Minibinder variants against a Xanthobacter cyclic nucleotide-binding domain-containing protein

An arginine stood partway along the last helix of this target, a cyclic nucleotide-binding domain-containing protein from Xanthobacter. The site combined leucine-rich helices with neighbouring strands, and the binder was a three-helix design of 67 residues. All structures and binding outcomes here were computer predictions, not measurements.

Target: MSIEDEARTLARIPMFRDLEPSQLRLLAFSASRLDVAAGDVLFHQGDVPDAAYVVLDGTAVIEVAAGGAAHEVARLGRDTVVGEMGVLTGEPRTATVRAGDPMSVLRIETDLFLSLLDKTPSLARSVLRDLAMRLQQTTQALVRARG

Starting binder: DSLEEDIKKFLKASPSEQRRYLIRIVKKLLKSIADESASIIAELRANGPDSEESEEKVRKILILAMA

Predicted complex (target, then binder):
Amino acid sequence: MSIEDEARTLARIPMFRDLEPSQLRLLAFSASRLDVAAGDVLFHQGDVPDAAYVVLDGTAVIEVAAGGAAHEVARLGRDTVVGEMGVLTGEPRTATVRAGDPMSVLRIETDLFLSLLDKTPSLARSVLRDLAMRLQQTTQALVRARG
Amino acid sequence: DSLEEDIKKFLKASPSEQRRYLIRIVKKLLKSIADESASIIAELRANGPDSEESEEKVRKILILAMA
């Protein structure tokens, strides 16, 4: 996958959509592309966050350990971001992310993400907007789970 | 500082200061979700012995929100 293809993927993600084309290309160039074999772990629950990841292809399986066994919580596909909240907060990973099938990701190191955030007010606003939407969706899901 | 005060500061902040307030807001919101989830789990446990499936559903919602 070329830098231009990676930048095009980034442009589809709501968090990065308002970045200028040159910023998207710089982000794609500065990040690292990784291939993760099916079944391999991208990061473990409890890890110190060192990067956020964009799923370029394949499936990220979100898992947590409870009662000594791993439990699948969700699956996320291409054009999603995982691990960005941990980069912002510095808190340990709350879940393990495993490749469900062969997966390709763009790894955005913490320093790169935070530097872009400092330089780009529209990204800071987009992160807040995404969190507000996530809170709203979570509150609605909790209401449904309560019955 | 309250969440409302942090949001006001974030909206007025210079680019060099925005990250600090954003991080404070993110931490407060994630903590609020975690606290609400814990309260719902405790309520489910208090209401009967067959709460385990409902508790697991609440935990999955929380974990997905934090991922």

Each variant carried one or more binder swaps and was compared with the baseline, the best design up to that point.

The predicted verdict on I23L+K27I+I61L was weaker binding. Binder I23 and K27, in the second helix, had touched target L88 and T89, while I61 in the third had met target T138, A141 and L142. The variant could not be placed reliably, leaving the cause open.

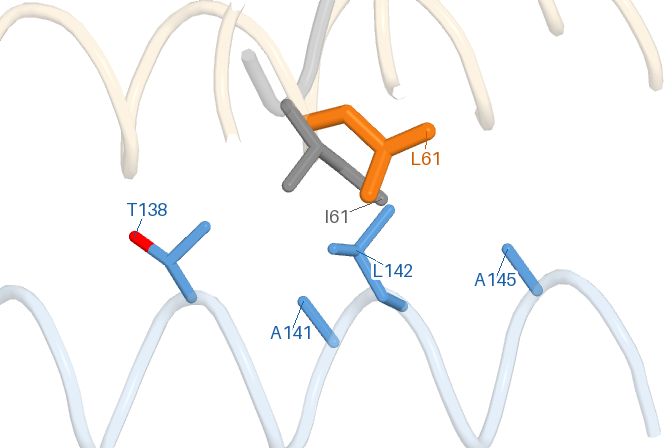
I61L beside target T138, A141, L142 and A145, with the old side chain gray, the new one orange and target residues blue. These views use one predicted model apiece and draw its polar contacts as dashes; the text follows the consensus of the predictions, so the two can differ.

With P15I+L29E in place, the modelled binder roughly matched the baseline, which was kept. Isoleucine took over the proline's contact with target P121. Glutamate still reached target L135 but lost L131, as might be expected of a charge beside leucines, while binder I7 gained target L128.

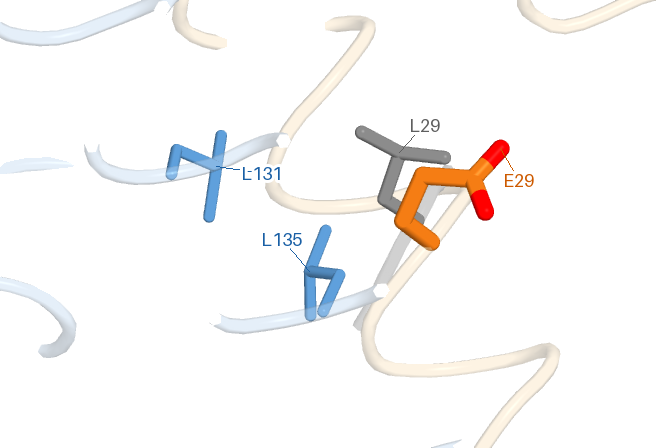
L29E beside target L131 and L135.

Once K27L+K60H was made, the predicted grip loosened. The binder's lysines had lain against target T89 and V73, and both replacements were shorter and largely uncharged. Without a dependable pose, neither could be singled out.

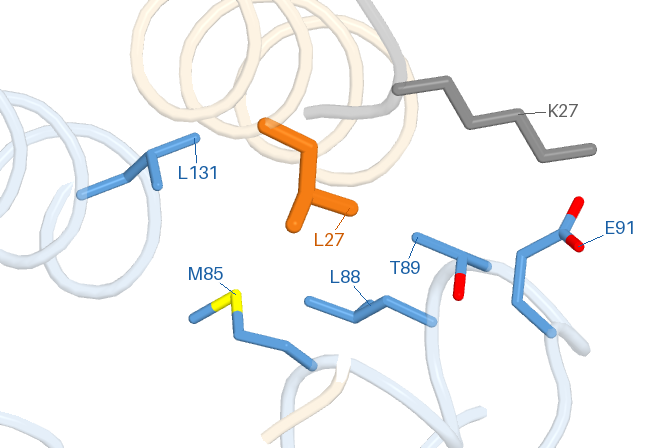
K27L, overlaid on the earlier pose, near target L88, T89 and E91.

The calculation placed Q18E+V58F+L64W below the baseline. The original residues had touched target P121, L142 and A74, respectively. Two bulky rings may have crowded the binder's third helix against the target, but the pose was too uncertain to tell.

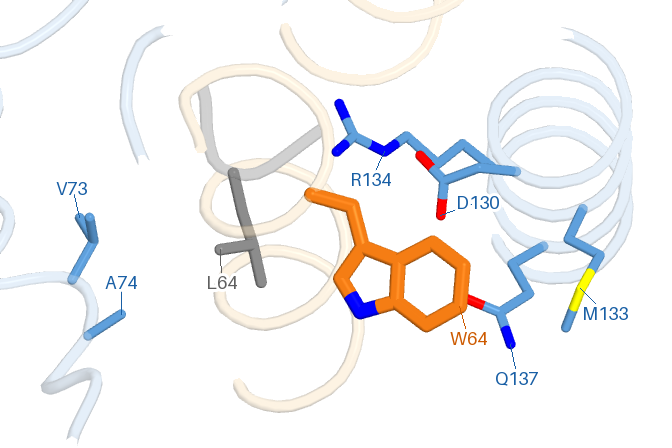
L64W near target V73, A74, R134 and Q137.

Making F10Q lowered predicted binding. The phenylalanine, in the binder's first helix, had covered target A124, R125 and L128. No reliable pose emerged, but this lone swap suggested that polar glutamine could not replace a broad nonpolar ring there.

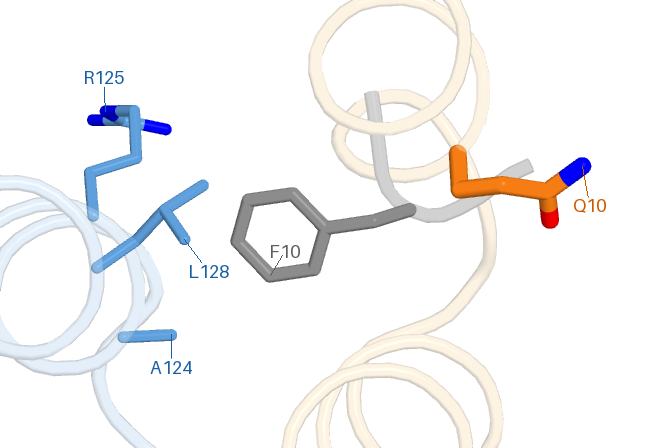
F10Q, overlaid on the earlier pose, beside target A124, R125 and L128.

The computed interaction suffered with R19Y+K57I. Binder R19 had stretched along target L114 and L117 and formed a salt bridge with D118, and binder K57 had touched target A145. Tyrosine could not supply that charge pairing, a plausible cost, although the variant's placement was uncertain.

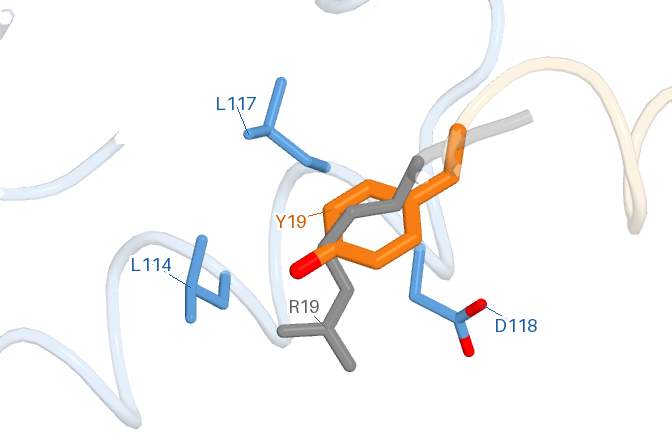
R19Y beside target L114, L117 and D118.

For R19N+I63L+A65F, the prediction was less stable binding. Asparagine lacked the reach and charge that had served target D118. Binder I63 had contacted target V64 and V73, and the small A65 had sat against target T138 with its backbone hydrogen-bonded to R134. No trustworthy pose showed which swap mattered.

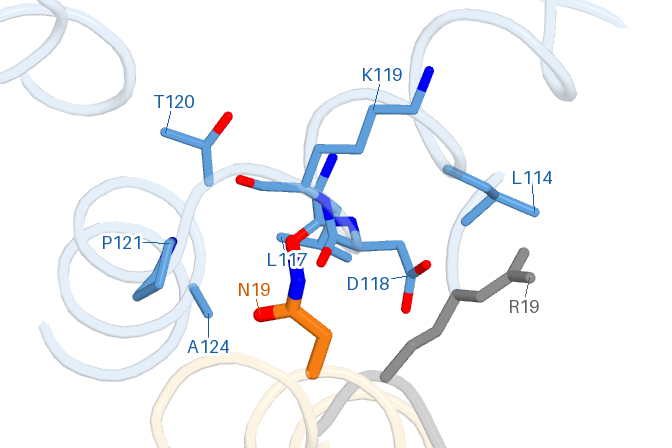
R19N near target L114, L117 and D118.

With V26F+I33Y, the binder appeared in the model to underperform the baseline. These second-helix positions had faced target L131 and T138. Aromatic rings may have been too large for them, though the model settled on no clear arrangement.

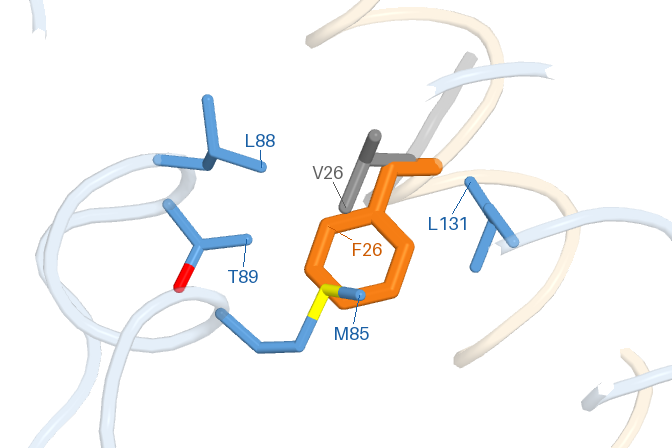
V26F among target M85, L88, T89 and L131.

Once S32M+E36A+L62N was made, the binder was predicted to grip far more tightly, and this became the baseline. Binder S32 and L62 had made no lasting target contact. Now methionine lay on target L135, and asparagine touched target V73 and hydrogen-bonded to its backbone. Alanine replaced a charge against target L142 and only grazed T138 and L142. The binder also shifted, bringing its L30 and I33 onto target L131. A better match of nonpolar and polar surfaces probably helped, but no swap could take sole credit.

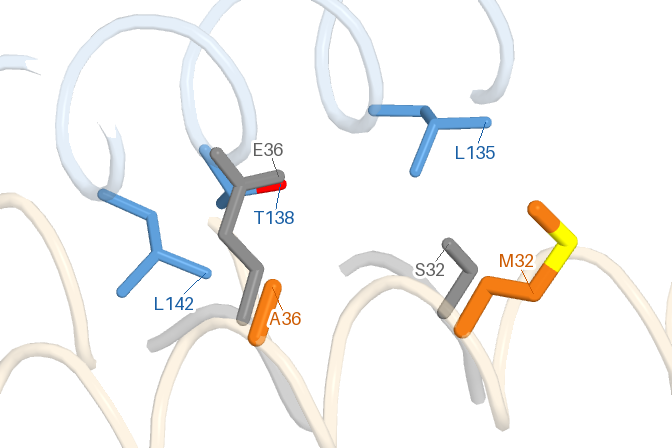
E36A and S32M beside target L135, T138 and L142, with the old binder overlaid on the new pose.

The model put L22Y+I23W+L64W far below the new baseline. Tyrosine hydrogen-bonded to the backbone of target A124 but gave up the leucine's contacts with L88 and L117. W23 spread from target L88 to L114 and L117, while W64 lost Q137, T138 and the backbone hydrogen bond to R134. The pose moved and binder K27 left target T89 and E91, suggesting that the added bulk had unseated the helices.

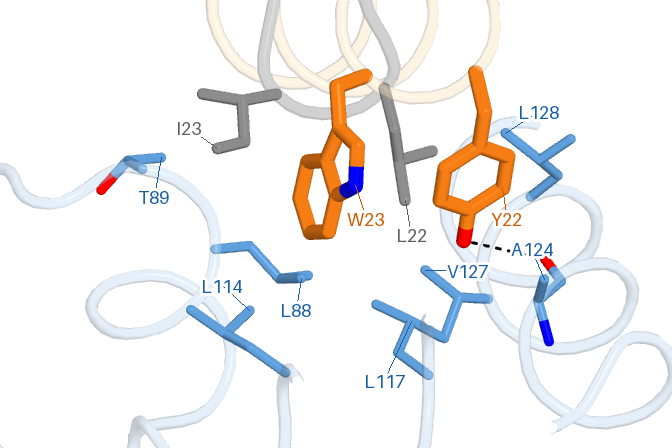
L22Y and I23W among target L88, L114, L117, A124 and L128.

Making E43I raised predicted binding, and the swap joined the baseline. The glutamate, late in the binder's second helix, had touched target A145 and formed a salt bridge with R146. Isoleucine kept only A145. It may have suited that small nonpolar surface better, since exposed salt bridges often contribute little.

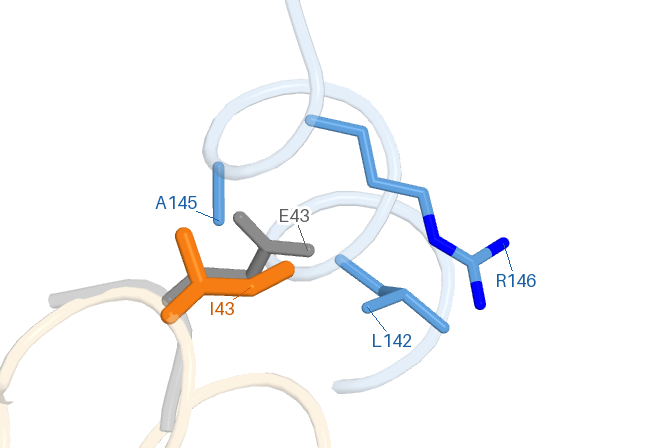
E43I beside target L142, A145 and R146.

The predicted interaction suffered badly with R19F+I43A. Phenylalanine removed the charge paired with target D118, and alanine shortened the side chain that had reached target A145. Either could have contributed, and the variant had no credible pose.

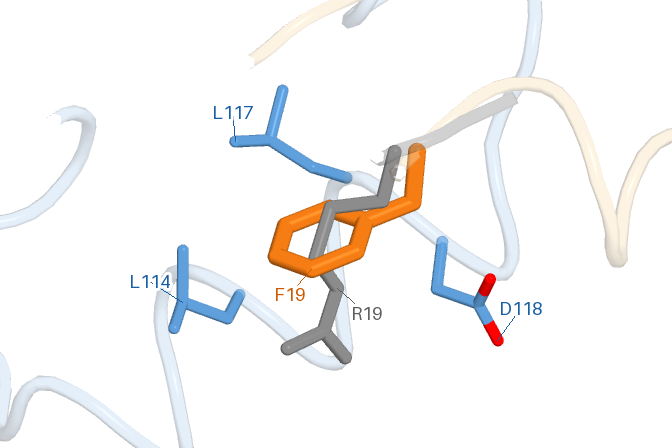
R19F beside target L114, L117 and D118.

The computed verdict on M66D was much weaker binding. The methionine, in the binder's tail, had nestled against target I62 and L76, with a backbone hydrogen bond to R134. Aspartate lost these and touched target T94 instead, while binder L64 lost target Q137 and T138. A short, charged side chain probably could not anchor the tail on those nonpolar strand residues.

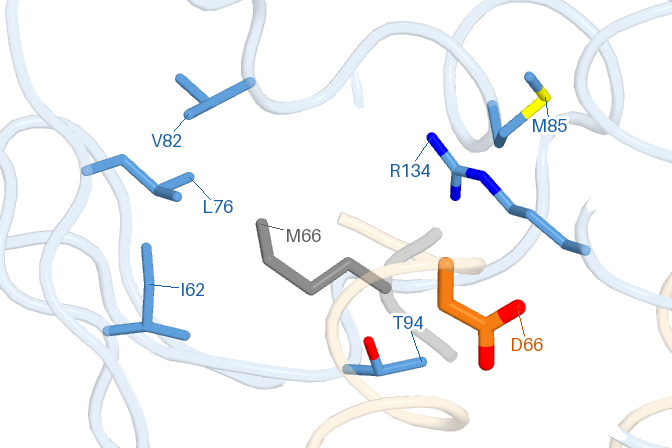
M66D near target I62, L76, T94 and R134.

With V26A+I40V in place, the binder was predicted to outbind the baseline, and both swaps were carried forward. Binder V26 had pressed against target L88 and L131, which alanine barely reached. V40 kept target A141 and L142 but lost T138. Elsewhere, binder F10, L22 and A36 picked up target R125, V127 and T138, respectively, though I25 lost target L128. The smaller pair may have let the second helix settle better.

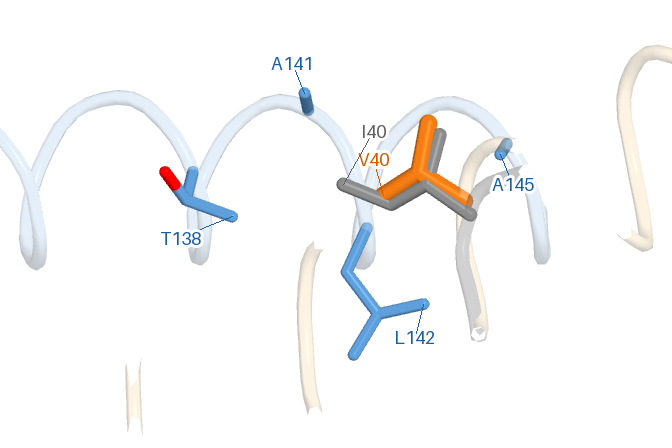
I40V beside target T138, A141 and L142.

Once S39E+R59Q was made, the modelled grip stayed about the same, so the baseline stood. Glutamate kept the serine's contact with target L142 and added a salt bridge to R146. Where binder R59 had only brushed the target's strands, glutamine touched A74 and hydrogen-bonded to the R75 backbone. The new polar contacts may merely have repaid the cost of displacing water.

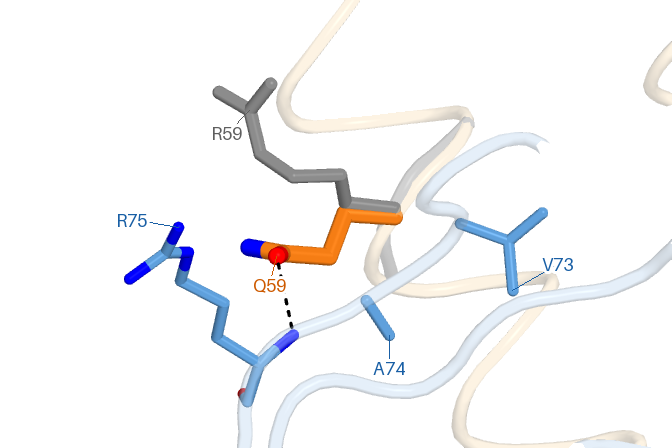
R59Q beside target V73, A74 and R75.

The calculation placed L64Q far below the baseline. Glutamine kept the backbone hydrogen bond to target R134 but lost the leucine's packing against R134 and Q137. Binder M66 also lost target I62, L76 and its own bond to R134, so the damage seemed to spread into the tail.

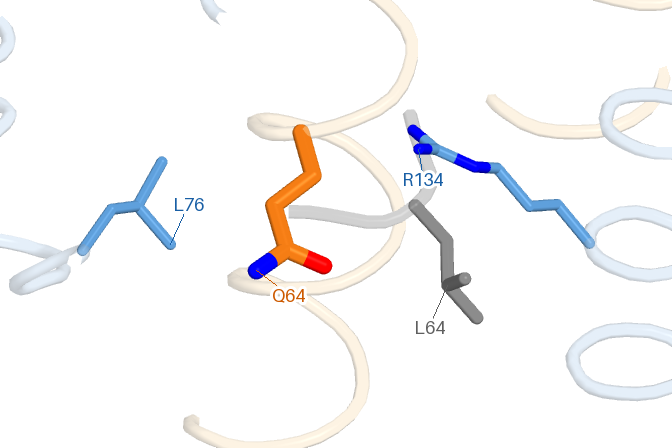
L64Q near target L76 and R134, with the old binder overlaid on the new pose.

Making L64N left predicted binding about level, and leucine was retained. Asparagine preserved both the packing and the backbone bond with target R134, and it hydrogen-bonded to Q137. Being closer to leucine in shape than glutamine was, it suggested that fit mattered more here than polarity.

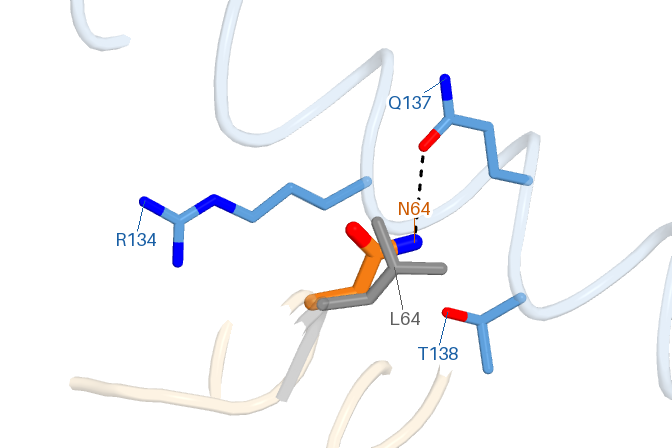
L64N beside target R134, Q137 and T138.

The modelled interaction suffered greatly with I43L+R59Q+N62S. Leucine met target R146 instead of A145, Q59 made no lasting contact in place of the arginine's faint ones, and serine lost the asparagine's hold on target V73. The binder shifted as well. Losing the bond to the V73 backbone was a plausible cause, but the swaps were not separated.

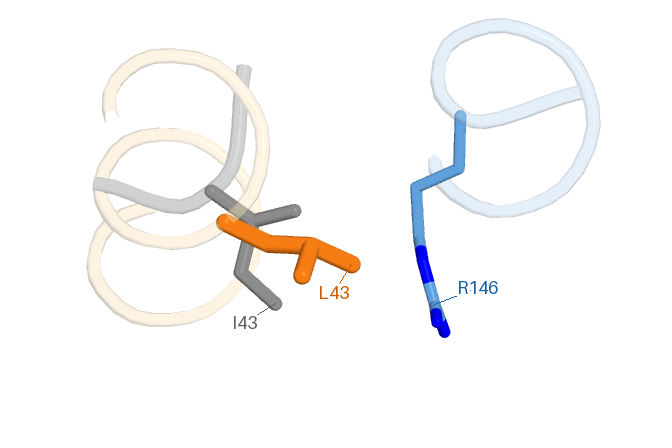
I43L beside target R146, with the old binder overlaid on the new pose.

The best design carried V26A+S32M+E36A+I40V+E43I+L62N. It was predicted to bind far better than the starting binder, with a confidently modelled interface.

Final binder: DSLEEDIKKFLKASPSEQRRYLIRIAKKLLKMIADASASVIAILRANGPDSEESEEKVRKINILAMA

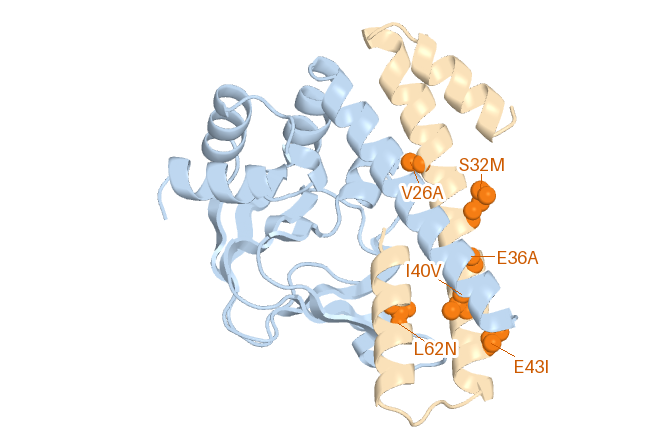
The final complex, with the target pale blue, the binder pale orange and side chains that differ from the start as orange spheres.

Overall, the predictions favored moderately sized nonpolar side chains along the target's helices: binder L22 and I23 at target L88, L29 and L30 at L131, and M32 and I33 at L135. Single swaps supported a ring at binder position 10 over target A124, R125 and L128, isoleucine at 43 against target A145, and methionine at 66 against target I62 and L76. Position 64 accepted leucine or asparagine, both of which lay against target R134 and bonded to it through the backbone.

On evidence from combined swaps only, the predictions also favored small residues at binder positions 26, 36 and 40, arginine at 19 opposite target D118, lysine at 27 by target T89 and E91, and asparagine at 62 for the target V73 backbone. They argued against glutamine at 10 or 64, aspartate at 66, and extra aromatic bulk, since every variant that added an aromatic residue fell below its baseline. A salt bridge to target R146 appeared unnecessary.